Computational notebook: a helical minibinder against a DUF7344 domain from Halomarina

The surface covered by the binder is built mostly from three helical stretches of the target, with a few loop residues at its two ends. It is a mixed surface: greasy side chains make up much of it, and acidic and basic residues are scattered among them. The target is a DUF7344 domain-containing protein from Halomarina, and the binder is a 65-residue helical minibinder. Every structure and every binding effect here was computed, not measured, and may be wrong.

Target sequence: MGTDEVLATNSREATIDETLRVLADHERRYVCYYLHREGSMDVDTLARWVAATKAGSHPSADDLTATGVALRHVHLPTLADTGIVEYDREEGVARLAEDAPFVRELLAVTGVELE
Starting binder sequence: MTEEEEEEYKKFKEKVIKILLKVLKEAEENGEGGTIIKRILEILIDLSEDPDAREFFRKKLKKFQ

Modelled complex:
Amino acid sequence: MGTDEVLATNSREATIDETLRVLADHERRYVCYYLHREGSMDVDTLARWVAATKAGSHPSADDLTATGVALRHVHLPTLADTGIVEYDREEGVARLAEDAPFVRELLAVTGVELE
Amino acid sequence: MTEEEEEEYKKFKEKVIKILLKVLKEAEENGEGGTIIKRILEILIDLSEDPDAREFFRKKLKKFQ
């Protein structure tokens, strides 16, 4: 096998550096972890799980509300704009994008939530 | 952006690099296929800021042609 194949970064996707900057936020990492594990999730459930993970316990109502607002208005739009997540705002559902190869590779290779 | 955000990014990047190096070492020891090793090396090249480290990974990558 003598083919010198150069694996170029996909021209559409954010660079690996841009992806890591987006995923440096703990809430966005929790989102990706849960979507990877569960597949598609409704955003209300995702917000509860993220808030519980941040709290290490049952989140307060204020924490849950703040997390839900952040997910809908900041994190999911950011993840969608970078091609990591597909976010259906009208249906309130999110999933990892099928064409997010670096994020899927990272989760597969590390096998874990990246705390 | 903020200093806090940059620090979180640096910590996260370091953690990712450490995990990738561990997986690379295990894959090489287990004789795993070159596809996984090749991809890990490509990611390490992209993430490494040290020119000597980047060159080391490039040389290893060429081994998989």

In the starting model, two binder helices did the work. On helix 1, Phe12 sat among the target's Leu20, Leu23, Ala24, Arg29 and Leu114, Tyr9 hydrogen-bonded to the target's Asp17, and Glu6 formed a salt bridge with the target's Arg21. On helix 2, Ile43 and Leu47 met the target's Ile16, and Arg39 paired with the target's Glu105. Mutations were tried on the best design so far, called the parent.

Trial 1 combined Y9W, R39E, E42Q and Q65H. The set was predicted to bind more weakly, and the parent stayed. The model gave no dependable placement for the mutant, so its new contacts cannot be read. In the parent, Tyr9 touched the target's Asp17, Leu20 and Arg21, while Arg39 paired with the target's Glu105. R39E puts a negative charge where a positive one had faced that glutamate, which may have contributed, but four mutations came together.

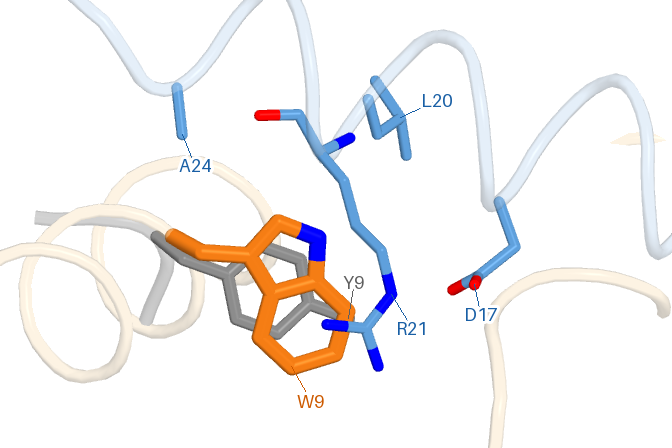
Close-up of Y9W, with the old side chain in gray, the new one in orange, and the target's residues, including Asp17, Leu20 and Arg21, in blue. Only one of the repeated predictions is pictured each time, with dashes for its possible hydrogen bonds; the text follows the consensus of the predictions, so the two can differ.

Trial 2 paired T2S with D46L. Predicted binding was about the same, so the parent was kept. Position 2, in the binder's leading loop, had no steady target contact before or after. On helix 2, Asp46 had rested against the target's Ile16; Leu46 kept that contact and added the target's Glu13. The extra contact brought no predicted gain in this background.

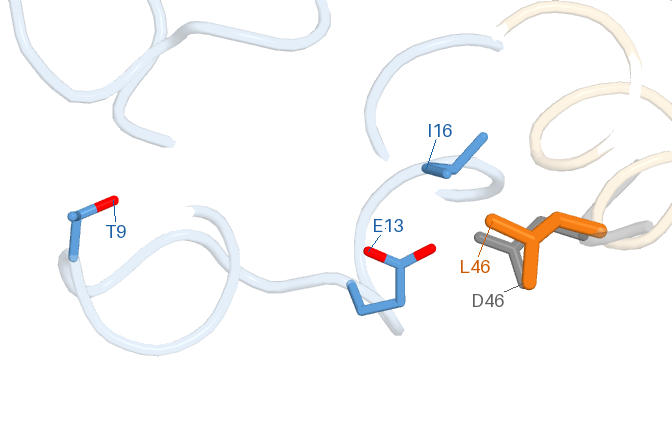
Close-up of D46L beside the target's Thr9, Glu13 and Ile16.

Trial 3 made I43L and L47T, both on helix 2. The pair was predicted to bind more tightly and became the new parent. Residue 43 had touched the target's Ile16 and Phe102; as leucine it reached Phe102, Glu105, Leu106 and Val109. Residue 47 gave up Ile16 and Leu20 for Phe102. The broader apolar contact of Leu43 may explain the gain, though the two mutations were not separated.

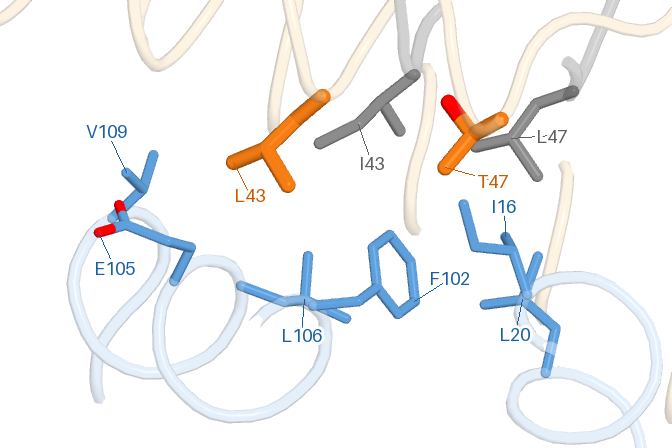
Close-up of I43L and L47T with the target's Ile16, Leu20, Phe102, Glu105, Leu106 and Val109.

Trial 4 returned to D46L, now alone and on the new parent. This time it was predicted to stabilize the complex, and it was carried forward. Asp46 had a salt bridge with the target's Arg12 and a contact with Ile16. Leu46 lost the charge pairing but lay against Arg12, Glu13, Ile16 and Phe102. An apolar side chain plausibly suits Ile16 and Phe102 better than an acid does, although the neutral result in Trial 2 shows that the benefit depends on its surroundings.

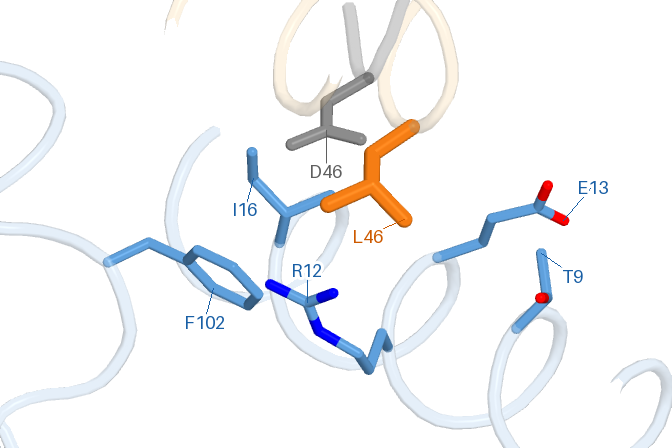
Close-up of D46L with the target's Thr9, Arg12, Glu13, Ile16 and Phe102.

Trial 5 tested Y9L by itself. No real change in binding was predicted, and the parent remained. Tyr9, on helix 1, had hydrogen-bonded to the target's Asp17 and packed against Leu20 and Arg21. Leu9 lost the hydrogen bond but kept both packing partners, which may be why little changed.

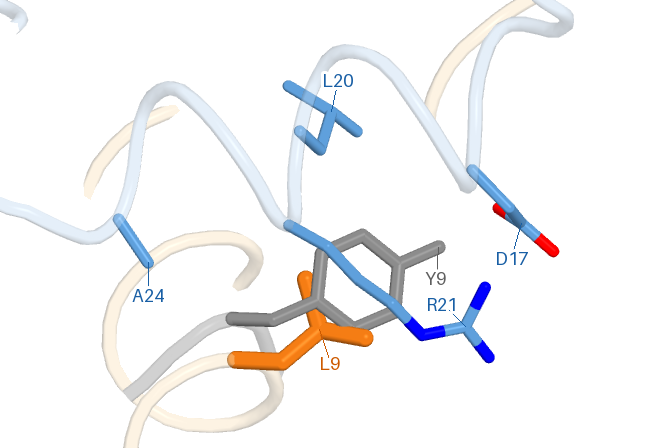
Close-up of Y9L with the target's Asp17, Leu20, Arg21 and Ala24.

Trial 6 brought together K13Q, V23L, R39L and R54E. The combination was predicted to destabilize the complex strongly, and it was dropped. Gln13 lost the salt bridge that Lys13 had made with the target's Asp17. Leu23 gained firmer contact with the target's Val109, and Leu39 touched both Glu105 and Val109. Arg54, on helix 3, had only grazed the target's Glu13, and Glu54 had no steady contact. Losing the charge pairing at position 13 may have hurt, but no single mutation can be blamed.

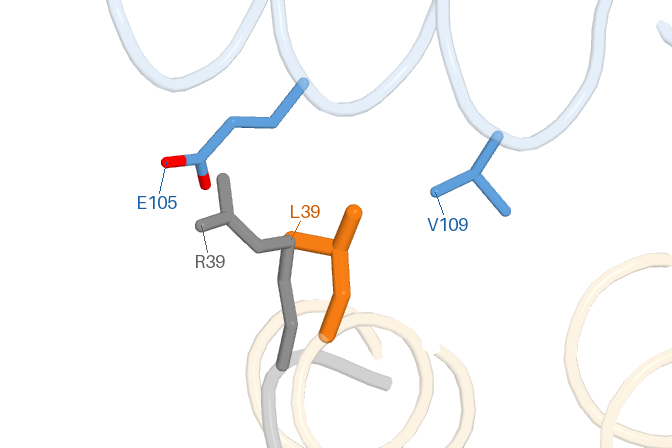
Close-up of R39L with the target's Glu105 and Val109.

Trial 7 made K15R alone. Predicted binding was essentially unchanged, and the parent stayed. Lys15 had made only light contact with the target's Glu113 and Glu115. Arg15 hydrogen-bonded to the backbone of Glu113 and Leu114, but also sat near the like charge of the target's Arg29. Those effects may roughly cancel.

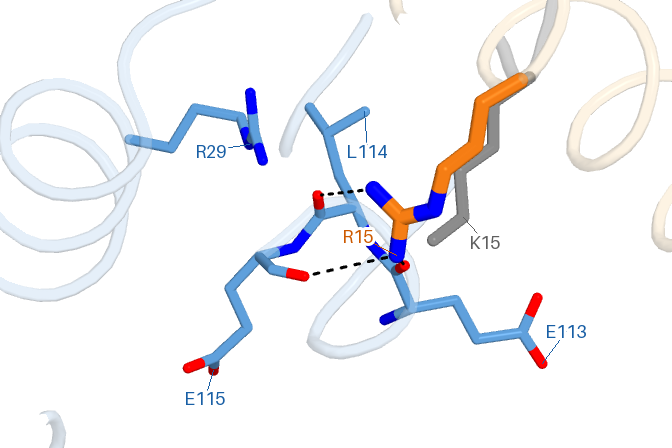
Close-up of K15R with the target's Arg29, Glu113, Leu114 and Glu115.

Trial 8 joined K15R to L46I. The double mutant was predicted to bind far more weakly and was not kept. Leu46 had touched the target's Arg12, Glu13, Ile16 and Phe102, whereas Ile46 kept only Ile16. Since K15R alone had been neutral on this same parent, suspicion falls on L46I, probably through the lost contact.

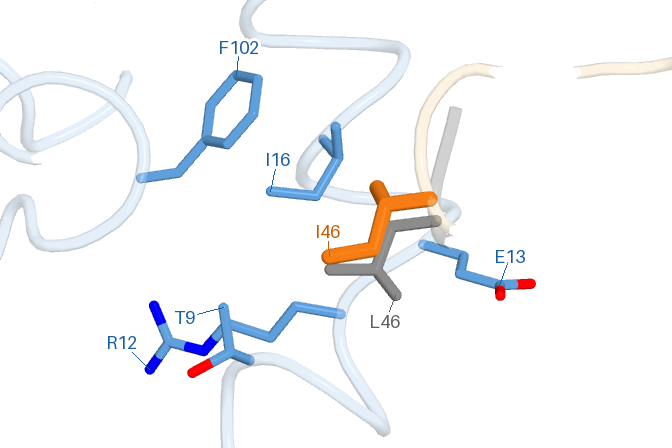
Close-up of L46I with the target's Thr9, Arg12, Glu13, Ile16 and Phe102.

Trial 9 combined F12M, L43M, I45R and L46I. It was predicted to be much weaker, leaving the parent in place. The mutant's placement was too uncertain to compare contacts. In the parent, Phe12 filled a patch formed by the target's Leu20, Leu23, Ala24 and Arg29, while Leu43 met Leu106 and Val109. Ile45 only skimmed the target's Glu13. The share of each mutation is unknown, though L46I had already featured in one poor design.

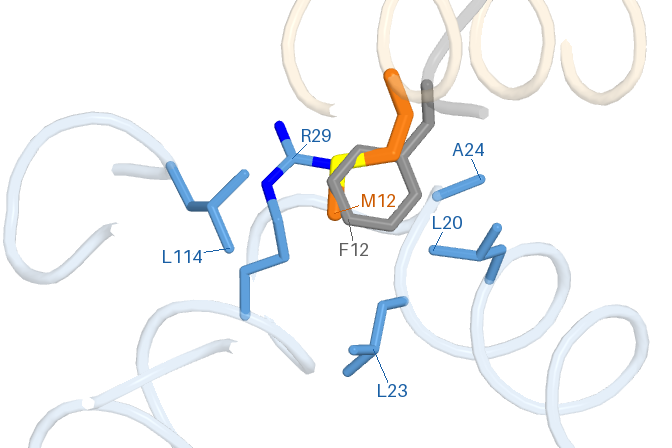
Close-up of F12M with the target's Leu20, Leu23, Ala24, Arg29 and Leu114.

Trial 10 introduced Y9F, L43W, I45F and T47G. The complex was predicted to be greatly destabilized, and the parent was retained. Phe9 lost the hydrogen bond to the target's Asp17 but still packed there. Trp43 touched Phe102, Glu105 and Val109, no longer Leu106. Phe45 had no steady target contact, and Gly47, with no side chain to offer, lost Thr47's contact with Ile16. The bulk of Trp43 may also have fitted poorly, but the effects were not separated.

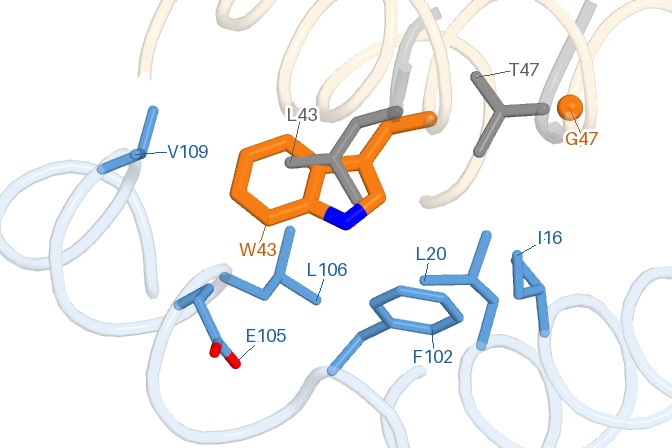
Close-up of L43W and T47G with the target's Ile16, Leu20, Phe102, Glu105, Leu106 and Val109.

Trial 11 made the single mutation V23K on helix 1. It was predicted to bind more tightly and became the parent. Val23 had brushed the target's Val109; Lys23 packed against Thr110 and formed a salt bridge with Glu113. That pairing of opposite charges is the likeliest reason for the gain.

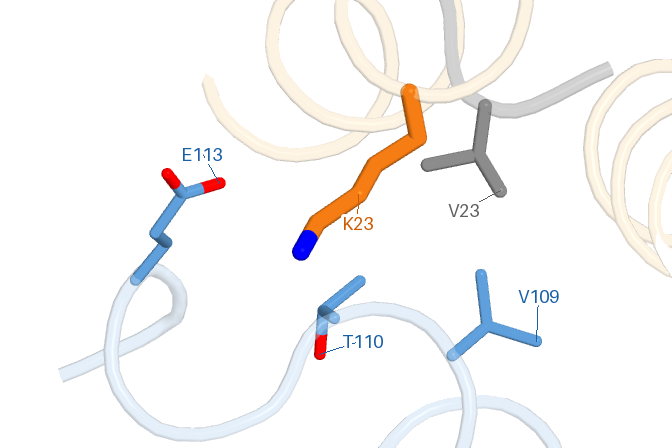
Close-up of V23K with the target's Val109, Thr110 and Glu113.

Trial 12 tried E6N. Predicted binding held about level, so the parent did not change. Glu6's salt bridge with the target's Arg21 became a hydrogen bond from Asn6 to the same arginine. Keeping a polar link there may have been enough.

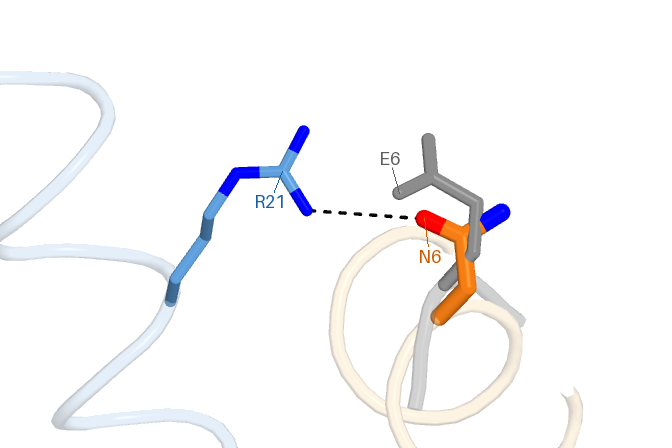
Close-up of E6N beside the target's Arg21.

Trial 13 repeated K15R on the newer parent. Again the prediction was close to neutral, and the mutation was not carried forward. Lys15 already hydrogen-bonded to the backbone of the target's Leu114 and Glu115; Arg15 added Glu113. Both side chains are positive and both sat near the target's Arg29, so the swap changed little in kind.

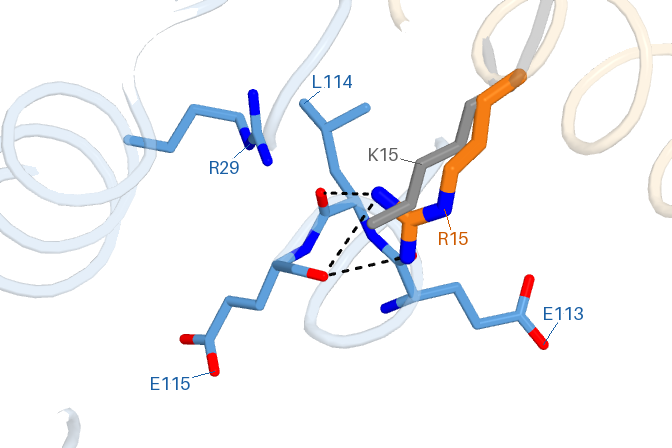
Close-up of K15R, made on the newer parent, with the target's Arg29, Glu113, Leu114 and Glu115.

Trial 14 grouped Y9F, K22L, L43F and L46W. The group was predicted to bind far more weakly, and the parent stood. Phe9 lost the hydrogen bond to the target's Asp17, and Leu22 lost Lys22's salt bridge with Glu113. Phe43 kept its old partners and added Ile16. Trp46 traded the target's Thr3 and Val6 for Arg12, Glu13, Ile16 and Phe102. More aromatic contact did not rescue the design; the missing charge pair at position 22 is one possible cause among several.

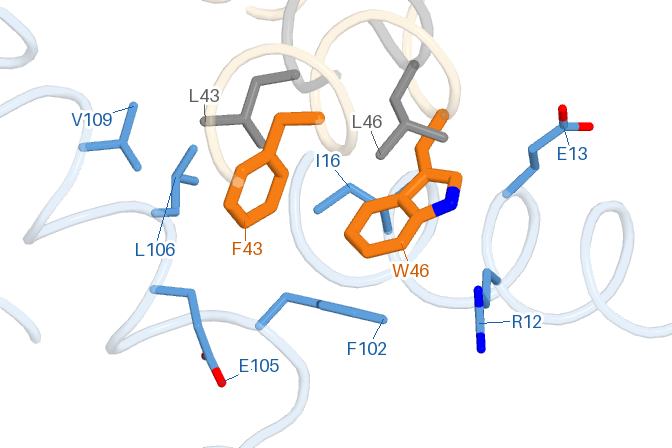
Close-up of L43F and L46W with the target's Arg12, Glu13, Ile16, Phe102, Glu105, Leu106 and Val109.

Trial 15 made V16Y alone. It was predicted to weaken binding severely, and it was rejected. Val16, on helix 1, had lightly touched the target's Leu106 and Leu114. Tyr16 packed against Leu20, Leu106, Thr110 and Leu114, yet Lys15 lost its hydrogen bonds to the target's backbone. Tyrosine may simply be too large for this spot.

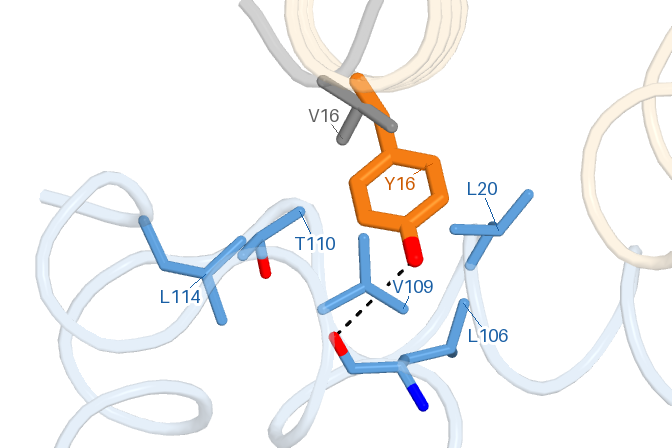
Close-up of V16Y with the target's Leu20, Leu106, Val109, Thr110 and Leu114.

Trial 16 paired F12Y with I40R. The pair was predicted to be strongly destabilizing, and the parent was kept. Tyr12 retained Phe12's partners and added the target's Leu106, while Arg40 gained Phe102 and a salt bridge with Glu105. However, the whole binder shifted in the model, and Lys15 lost its hydrogen bond to the backbone of Leu114. The listed contacts do not explain so large a loss.

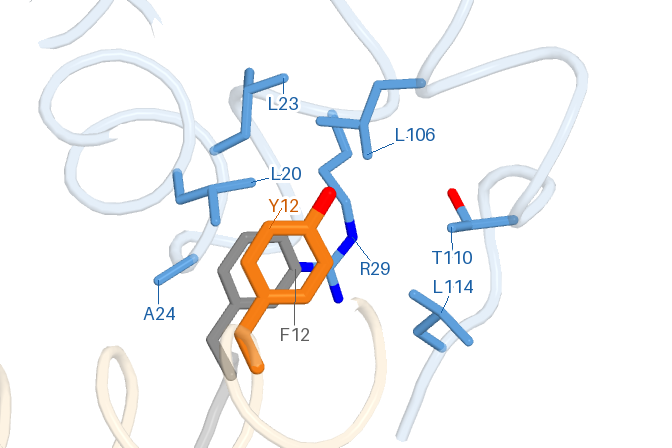
Close-up of F12Y with the target's Leu20, Leu23, Ala24, Arg29, Leu106, Thr110 and Leu114.

Trial 17 made L46Y. This single mutation was predicted to bind more weakly, so the parent remained. Leu46 had settled against the target's Thr3 and Val6; Tyr46 turned to Ile16 and Phe102 instead. The larger, more polar side chain may suit this site less well.

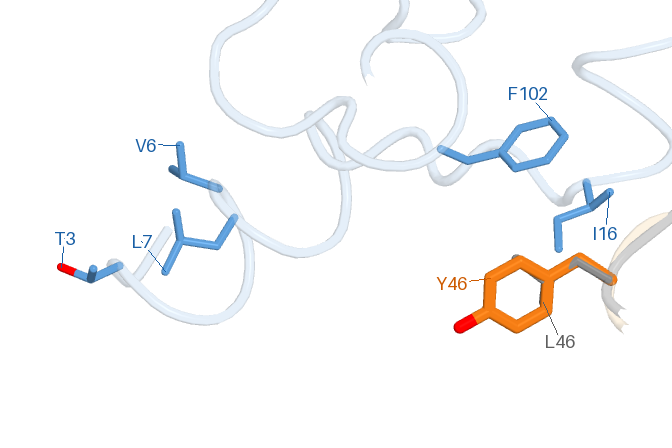
Close-up of L46Y with the target's Thr3, Val6, Leu7, Ile16 and Phe102.

Trial 18 combined Y9L, I19E, K22Q and R58A. Binding was predicted to be far weaker, and the set was discarded. Glu19 placed a negative charge where Ile19 had touched the target's Glu113, and Gln22 lost the salt bridge to that same residue. Lys23's salt bridge with Glu113 and Glu6's with Arg21 also disappeared. Position 58 had no steady contact either way. Weaker charge pairing around Glu113 is a reasonable suspect, and Y9L had been neutral alone on an earlier parent.

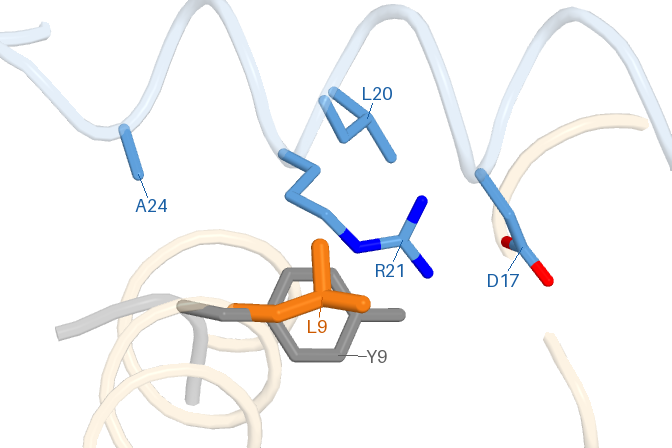
Close-up of Y9L, from the set with I19E, K22Q and R58A, with the target's Asp17, Leu20, Arg21 and Ala24.

Trial 19 joined E7A, K15R, K22R and E42R. The set was predicted to stabilize the complex and became the parent. Position 7 had no steady target contact before or after. Arg15 added a hydrogen bond to the backbone of Glu113, and Arg22 kept the salt bridge with that residue. On helix 2, Glu42 had touched only the target's Thr3; Arg42 reached Gly2 and Thr3 and hydrogen-bonded to the backbone of Met1. These added polar contacts may have helped, with the credit unassigned.

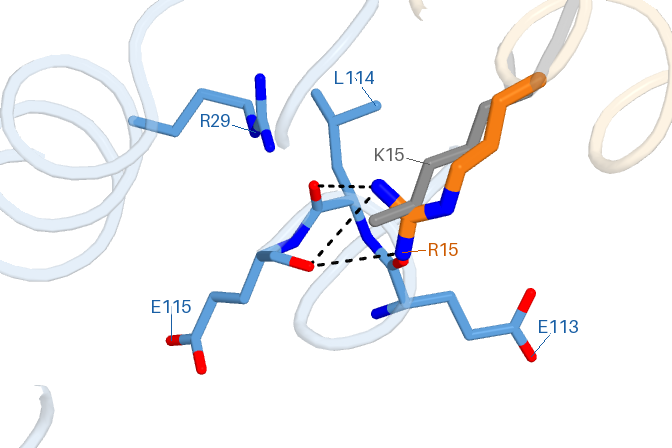
Close-up of K15R, from the set with E7A, K22R and E42R, with the target's Arg29, Glu113, Leu114 and Glu115.

That design finished as the best of the series, and it was predicted to bind far more tightly than the starting one.

Final binder sequence: MTEEEEAEYKKFKERVIKILLRKLKEAEENGEGGTIIKRILRLLILTSEDPDAREFFRKKLKKFQ

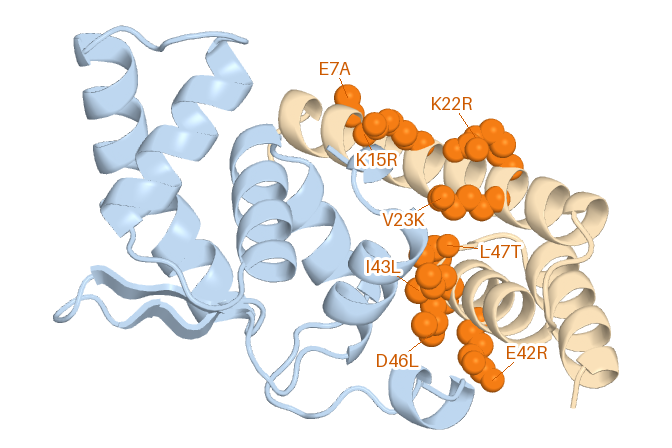
The whole final complex, with the target in pale blue, the binder in pale orange, and side chains that differ from the start shown as orange spheres.

Taken together, the predictions favor a binder with an apolar core and positive charges placed to meet the target's acids. Phe12 anchors helix 1 among Leu20, Leu23, Ala24, Arg29 and Leu114; methionine and tyrosine there appeared only in poor combinations. Leucine is favored at 43, facing Phe102, Leu106 and Val109, and at 46, where isoleucine and tyrosine did worse. Larger aromatics at 43 also came only in failing sets. Position 16 should stay small.

Around the target's Glu113, a basic residue is favored at 23, with clear support from a single mutation, and probably at 22. Arginine at 39 faces Glu105, and its replacements were seen only in weaker sets. Lysine and arginine look interchangeable at 15. Position 9 tolerates leucine and position 6 tolerates asparagine, at least singly. The things to avoid are acidic side chains near Glu113 or Glu105, and extra bulk added merely to gain contacts, since several designs that touched more of the target were still predicted to bind more weakly.